# Fitting a minibinder to the small subunit of exodeoxyribonuclease 7

A phenylalanine sits among leucines, valines and charged side chains on the helices of our target, the exodeoxyribonuclease 7 small subunit from Actinomycetota. A 93-residue minibinder meets this surface with its second and third helices. All structures and binding outcomes here are computed, not measured.

Target sequence: MSGDDTPAPGTPVSFEEALGRLDRIVARLEGGEVGLEEALQLFEEGQRQVAVCRERLTAAKERIEELTGTSGDRPNQDAGDENPF

Starting binder: SAKKLFEKLLDAMANSSPKWAYAEAVRIIKEIKKEAKDGDLTESQIDLIELLLDFLDEIGKLLIETGDEKKAKKAMKKKPDSYEKKLEEKLNN

Co-folded model of the target and the binder:
């Protein structure tokens, strides 16, 4: 998990891998002595990992809905259940 | 428990510590995954993680866009009440 190897381009990043990257980013931020520029770079990388986590979570959610027989994951409407907040 | 962890997050938001709130949210996601113990996440757990990811996205944007922790603190205070209601809704489901 904390190996030096970066996956080749085109290799999907798993939810667990993205979460692990987020954990390392957080550890650096909490470790102190992080300047403003470095902190911004860490948050930018974190935002990329958050997007990956969201994609994987959405895929998992769709699988659960298929298994429970509730396919058709919002094909017809957006009733506002998604709430921007 | 998850409620205790969410209380820590809300406390970090109230104390205007955006970096700490970001870190605490990631920590809560890790704890939720641990509670699943390599099993499948439940729908409730997925909903909670989804909310935490939304929170991380929001706080990260504030920190990046302002480039100033003090400005991010101000913006975070303006939004926590709305986000808190969403979190409470999911916990009381």
């Amino acid at each position: 998990m904390s190996g030096d190897d970066t996956p080749a381009p085109g290799t999907p990043v798993s939810f667990e891998e993205a979460l692990g990257r987020l954990d390392r980013i957080v550890a650096r931020l909490e470790g102190g002595e992080v300047g403003l520029e470095e902190a911004l770079q860490l948050f930018e990388e974190g935002q990329r990992q958050v997007a990956v986590c969201r994609e994987r979570l959405t895929a998992a959610k769709e699988r659960i809905e298929e298994l429970t027989g509730t396919s058709g994951d919002r094909p017809n409407q957006d009733a506002g259940d998604e709430n921007p907040f | 428990s998850a409620k205790k962890l969410f209380e820590k997050l809300l406390d970090a938001m109230a104390n205007s510590s955006p970096k700490w709130a970001y870190a605490e949210a990631v920590r809560i996601i890790k704890e939720i995954k641990k509670e699943a113990k390599d099993g499948d996440l439940t729908e409730s757990q997925i909903d909670l993680i989804e909310l935490l990811l939304d929170f991380l996205d929001e706080i990260g944007k504030l920190l990046i866009e302002t480039g100033d922790e003090k400005k991010a603190k101000k913006a975070m205070k303006k939004k926590p009440d709305s986000y808190e209601k969403k979190l409470e809704e999911k916990l009381n489901n």

Each design is made from the running best and compared with it. Substitutions are always in the binder.

## Glu7 to Gln, Ile49 to Val

Glu7 has no steady contact, while Ile49 rests on target Phe15 and Leu57. The predicted verdict is neutral for binding, so the starting design stays. Val49 keeps both partners, suggesting that a smaller branched side chain suffices.

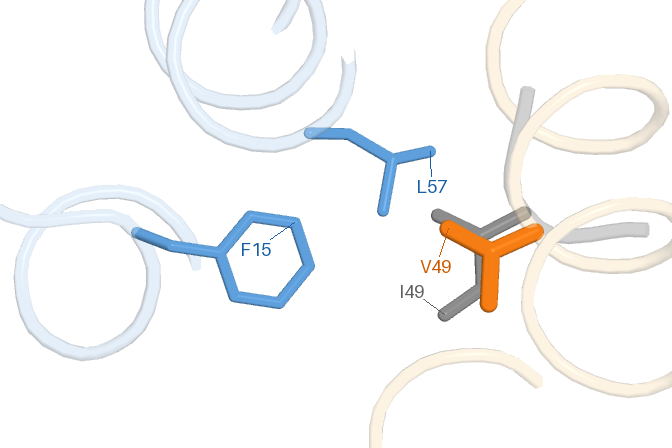
Ile49 to Val beside target Phe15 and Leu57, with the old side chain gray, the new one orange and the target blue. In every panel, a dashed line is a polar contact in that particular model; the text counts only contacts that most of the models share.

## Lys30 to Arg, Glu50 to Arg

Lys30 lies against target Leu19 and forms a salt bridge with Asp23. Glu50 touches target Leu57 and pairs with Lys61. Versus the running best, this variant is predicted to bind about equally well. Arg30 adds a bridge to target Glu16, while Arg50 puts a like charge near target Lys61, so gain and loss may cancel.

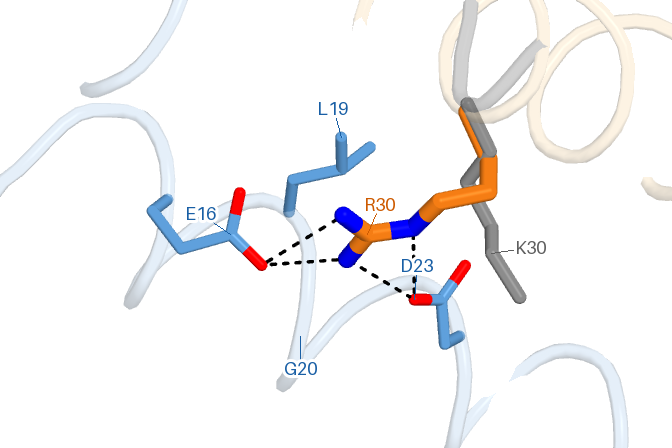
Lys30 to Arg with target Glu16, Leu19 and Asp23.

## Leu41 to Tyr, Leu53 to Arg

Leu41, in a loop, grazes target Leu57 and Ile64. Leu53 nestles against target Val50, Cys53 and Arg54. With both substitutions applied, predicted binding is sharply reduced. No reliable pose emerges. Placing a positive charge in a greasy spot beside target Arg54 is a plausible cause, though Tyr41 may contribute.

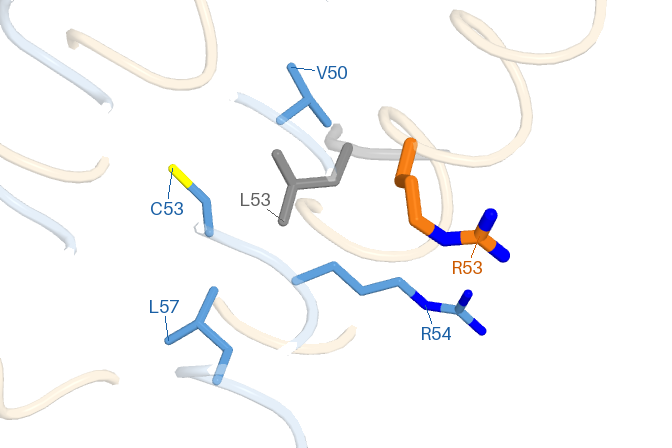
Leu53 to Arg with target Val50, Cys53, Arg54 and Leu57.

## Glu43 to Val, Gly60 to Ala

Glu43 makes no lasting contact, and Gly60 only brushes target Gln47. The modelled association is favored over the running best, and both substitutions carry forward. Val43 reaches target Lys61 and Ile64, while Ala60 meets Phe43 and Gln47. Hydrogen bonds from binder Tyr22 and Asp57 to Gln47 disappear, but the added nonpolar packing apparently outweighs them. Alanine also suits a helix better than glycine.

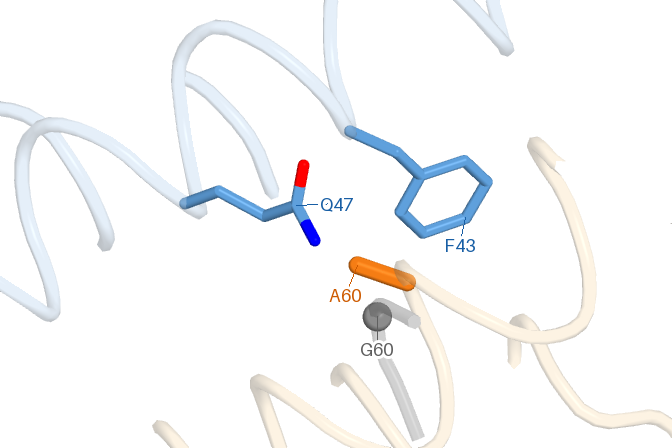
Gly60 to Ala with target Phe43 and Gln47.

## Tyr22 to Ile, Ile64 to Gln

Tyr22 covers target Val26 and Phe43, and binder Ile64 sits on target Phe43 and Glu44. The complex is predicted to be much looser than with the running best. Ile22 retains only Phe43, and Gln64 merely skims target Gln47. Both substitutions thin the packing, which probably explains the drop.

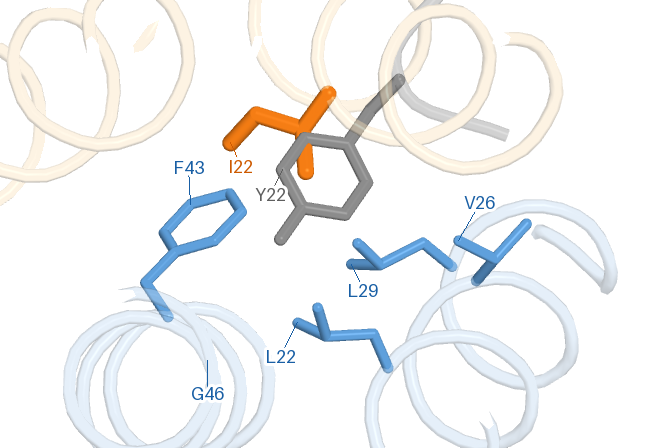
Tyr22 to Ile with target Leu22, Val26, Leu29 and Phe43.

## Lys30 to Leu, Lys61 to Gly

Lys30 contacts target Leu19 and bridges to Asp23, while binder Lys61 hardly reaches target Gln47. The computed effect on binding is neutral. Leu30 still leans on Leu19 and Asp23, so the salt bridge seems dispensable when that packing remains.

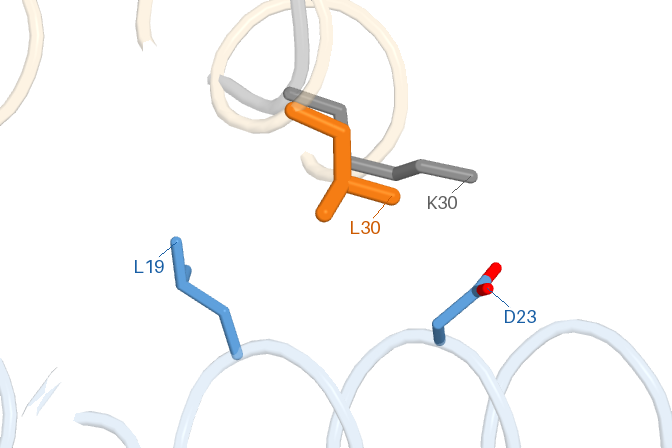
Lys30 to Leu with target Leu19 and Asp23.

## Leu53 to Tyr, Lys86 to Ala

Leu53 fits against target Val50, Cys53 and Arg54, and Lys86 has no steady partner. Against the running best, this variant is predicted to be the weaker binder. Tyr53 trades Arg54 for target Leu57. Since Ala86 makes no contact either, an awkward fit of the larger ring is the likelier cause.

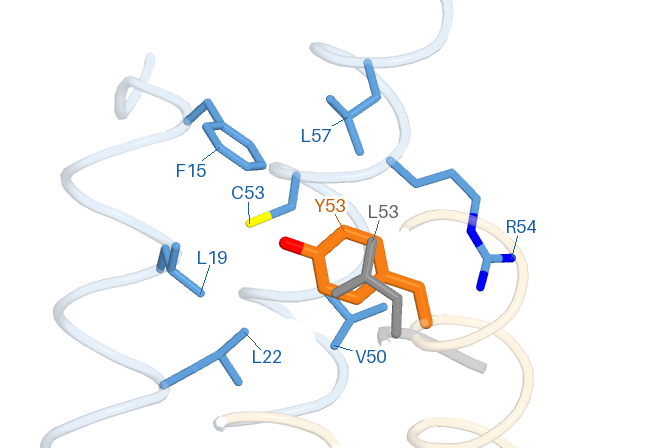
Leu53 to Tyr with target Val50, Cys53, Arg54 and Leu57.

## Gly39 to Tyr, Leu51 to Val

Gly39, in a loop, just brushes target Glu16, and Leu51 has no regular contact. With these substitutions, binding is expected to be maintained. Neither new side chain engages the target, which fits the unchanged outcome.

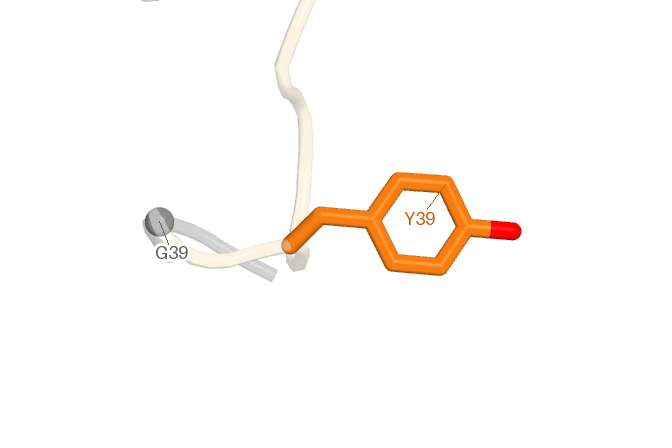
Gly39 to Tyr, with the old binder laid onto the new pose and no target residue near enough to draw.

## Ile46 to Met, Leu56 to Arg

Ile46 lies along target Leu57, Ala60 and Lys61, and Leu56 touches target Val50. The predicted association is strongly disfavored relative to the running best. Met46 keeps its partners and adds target Ile64. Arg56 extends to target Leu22, bringing charge into a nonpolar patch, which probably costs more than the extra contacts return.

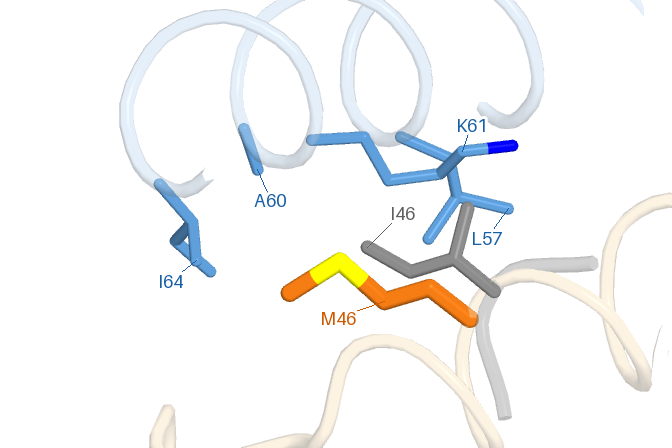
Ile46 to Met with target Leu57, Ala60, Lys61 and Ile64.

## Leu63 to Phe, Pro80 to Ala

Leu63 touches target Phe43, while Pro80 makes no steady contact. The modelled complex is tighter, and this design becomes the running best. Phe63 spreads across target Leu36, Ala39, Leu40 and Phe43, a hydrophobic surface well suited to a broad ring. That is the visible gain, although Ala80 may help by steadying the binder's fourth helix.

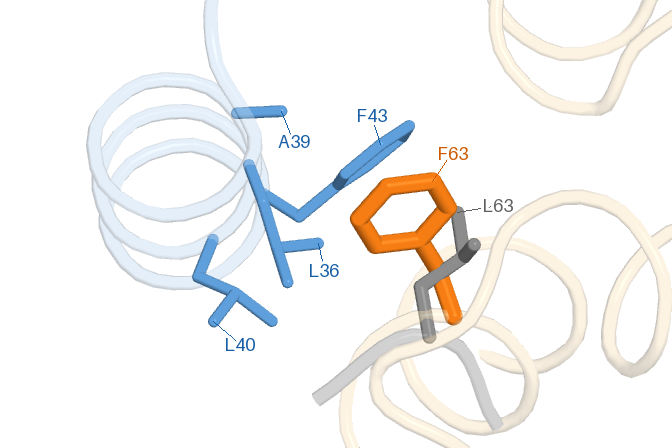
Leu63 to Phe with target Leu36, Ala39, Leu40 and Phe43.

## Tyr22 to Asp, Asp54 to Ser

Tyr22 rests on target Val26 and Phe43, and Asp54 pairs with target Arg54. The change is predicted to be severely destabilizing for binding. The binder has no dependable pose. Putting a carboxylate against nonpolar residues and removing a salt bridge could each be responsible.

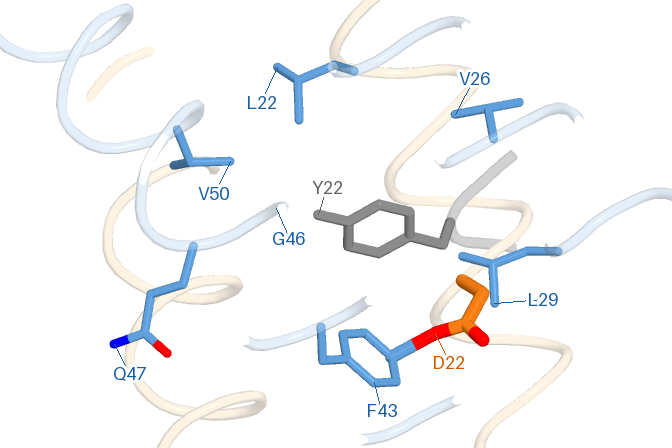
Tyr22 to Asp with target Leu22, Val26, Leu29 and Phe43.

## Tyr22 to Phe, Ile49 to Val

Tyr22 contacts target Val26 and Phe43, and Ile49 contacts target Phe15 and Leu57. The variant is predicted to be as good a binder as the running best, which stays. Both positions keep their partners, and Phe22 adds target Leu22. The ring at 22 appears to matter more than its hydroxyl.

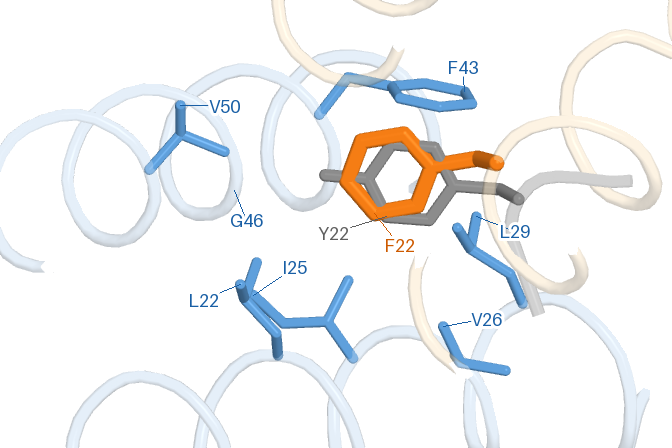
Tyr22 to Phe with target Leu22, Val26 and Phe43.

## Leu56 to Phe, Ile64 to Leu

Leu56 meets target Val50, and binder Ile64 now spans target Leu40, Phe43 and Glu44. With this pair applied, computed binding falls steeply. Leu64 keeps the same partners and Phe56 adds target Leu22, so the contacts alone do not explain it. Phe56 may be too bulky, as Arg56 may have been, or position 64 may need isoleucine's shape.

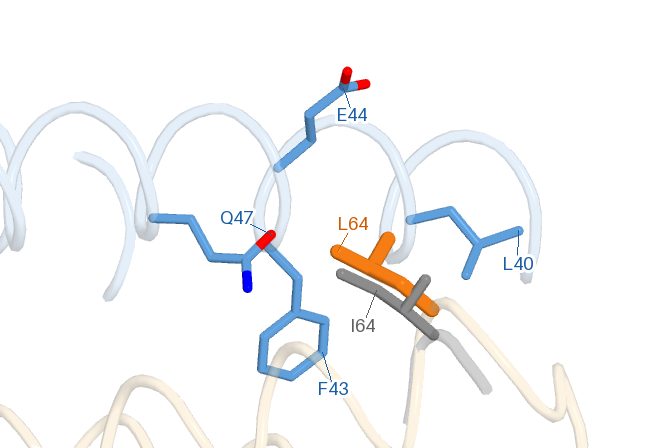
Ile64 to Leu with target Leu40, Phe43, Glu44 and Gln47.

## Glu50 to Leu, Leu52 to Ile

Glu50 touches target Leu57 and bridges to target Lys61, while Leu52 has no stable contact. The predicted association is on par with the running best, so neither substitution is kept. Leu50 gives up the bridge and lies against target Arg54 and Leu57, apparently an even trade.

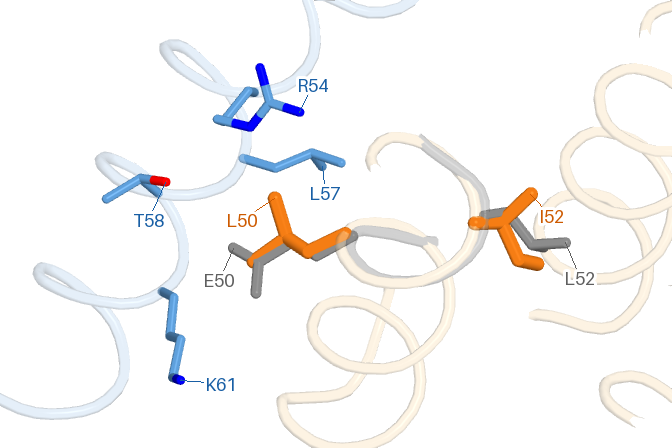
Glu50 to Leu and Leu52 to Ile, with target Arg54, Leu57, Thr58 and Lys61.

## Glu50 to Leu, Lys61 to Ser

Glu50 again starts against target Leu57 and Lys61, and binder Lys61 only grazes target Gln47. The complex is expected to be tighter than with the running best, and both substitutions are kept. Leu50 packs as in the previous design, and Ser61 forms a hydrogen bond with Gln47. Since Leu50 brought no gain alongside Ile52, the serine probably makes the difference, though it is never tried alone.

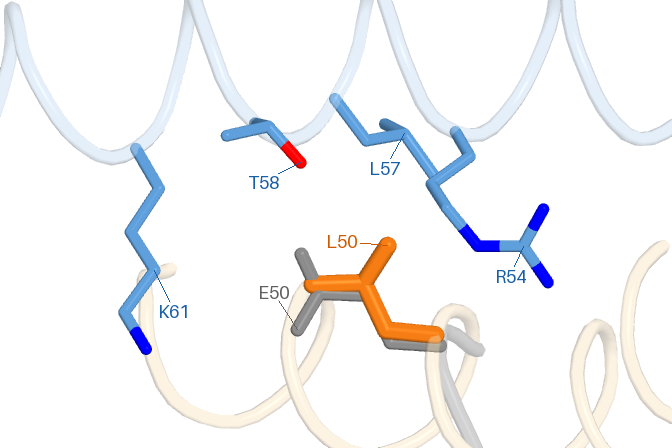
Glu50 to Leu with target Arg54, Leu57, Thr58 and Lys61.

## Leu53 to Gln, Asp57 to Met

Leu53 sits on target Val50, Cys53 and Arg54. Asp57 touches target Val50 and now pairs with Arg54. The predicted verdict is heavily destabilizing for binding. No trustworthy pose remains, perhaps because a hydrophobic anchor and a neighboring salt bridge vanish together.

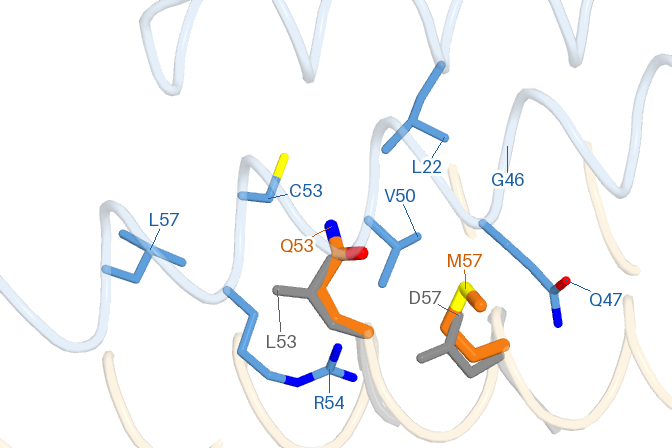
Leu53 to Gln and Asp57 to Met, laid onto the earlier design's pose, with target Gln47, Val50, Cys53 and Arg54.

## The resulting binder

The best design carries Val43, Leu50, Ala60, Ser61, Phe63 and Ala80. It is predicted to bind far better than the start, with a confidently modelled interface.

Final sequence: SAKKLFEKLLDAMANSSPKWAYAEAVRIIKEIKKEAKDGDLTVSQIDLILLLLDFLDEIASLFIETGDEKKAKKAMKKKADSYEKKLEEKLNN

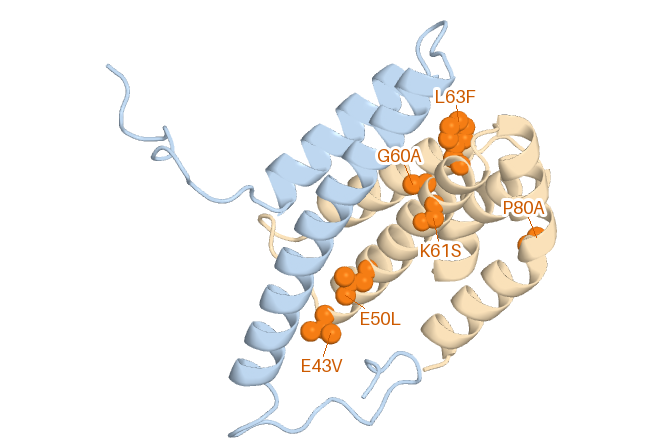
The final complex, with the target pale blue, the binder pale orange and side chains changed from the start as orange spheres.

## What this target wants

The predictions favor nonpolar cover around target Phe43: an aromatic ring at binder position 22, alanine at 60, phenylalanine at 63 and isoleucine at 64. They also favor leucines at 53 and 56 against target Val50, and Val43, Ile46 and Leu50 along the target helix from Arg54 to Ile64. Either isoleucine or valine serves at 49.

At the polar edges, the favored design pairs binder Asp54 and Asp57 with target Arg54, and Ser61 with target Gln47. The salt bridges from binder positions 30 and 50 look replaceable by packing.

The predictions argue against charged, polar or bulkier replacements at 53, charge or bulk at 56, losing the ring at 22, and changing isoleucine at 64. Because substitutions come in pairs, these individual preferences remain inferences.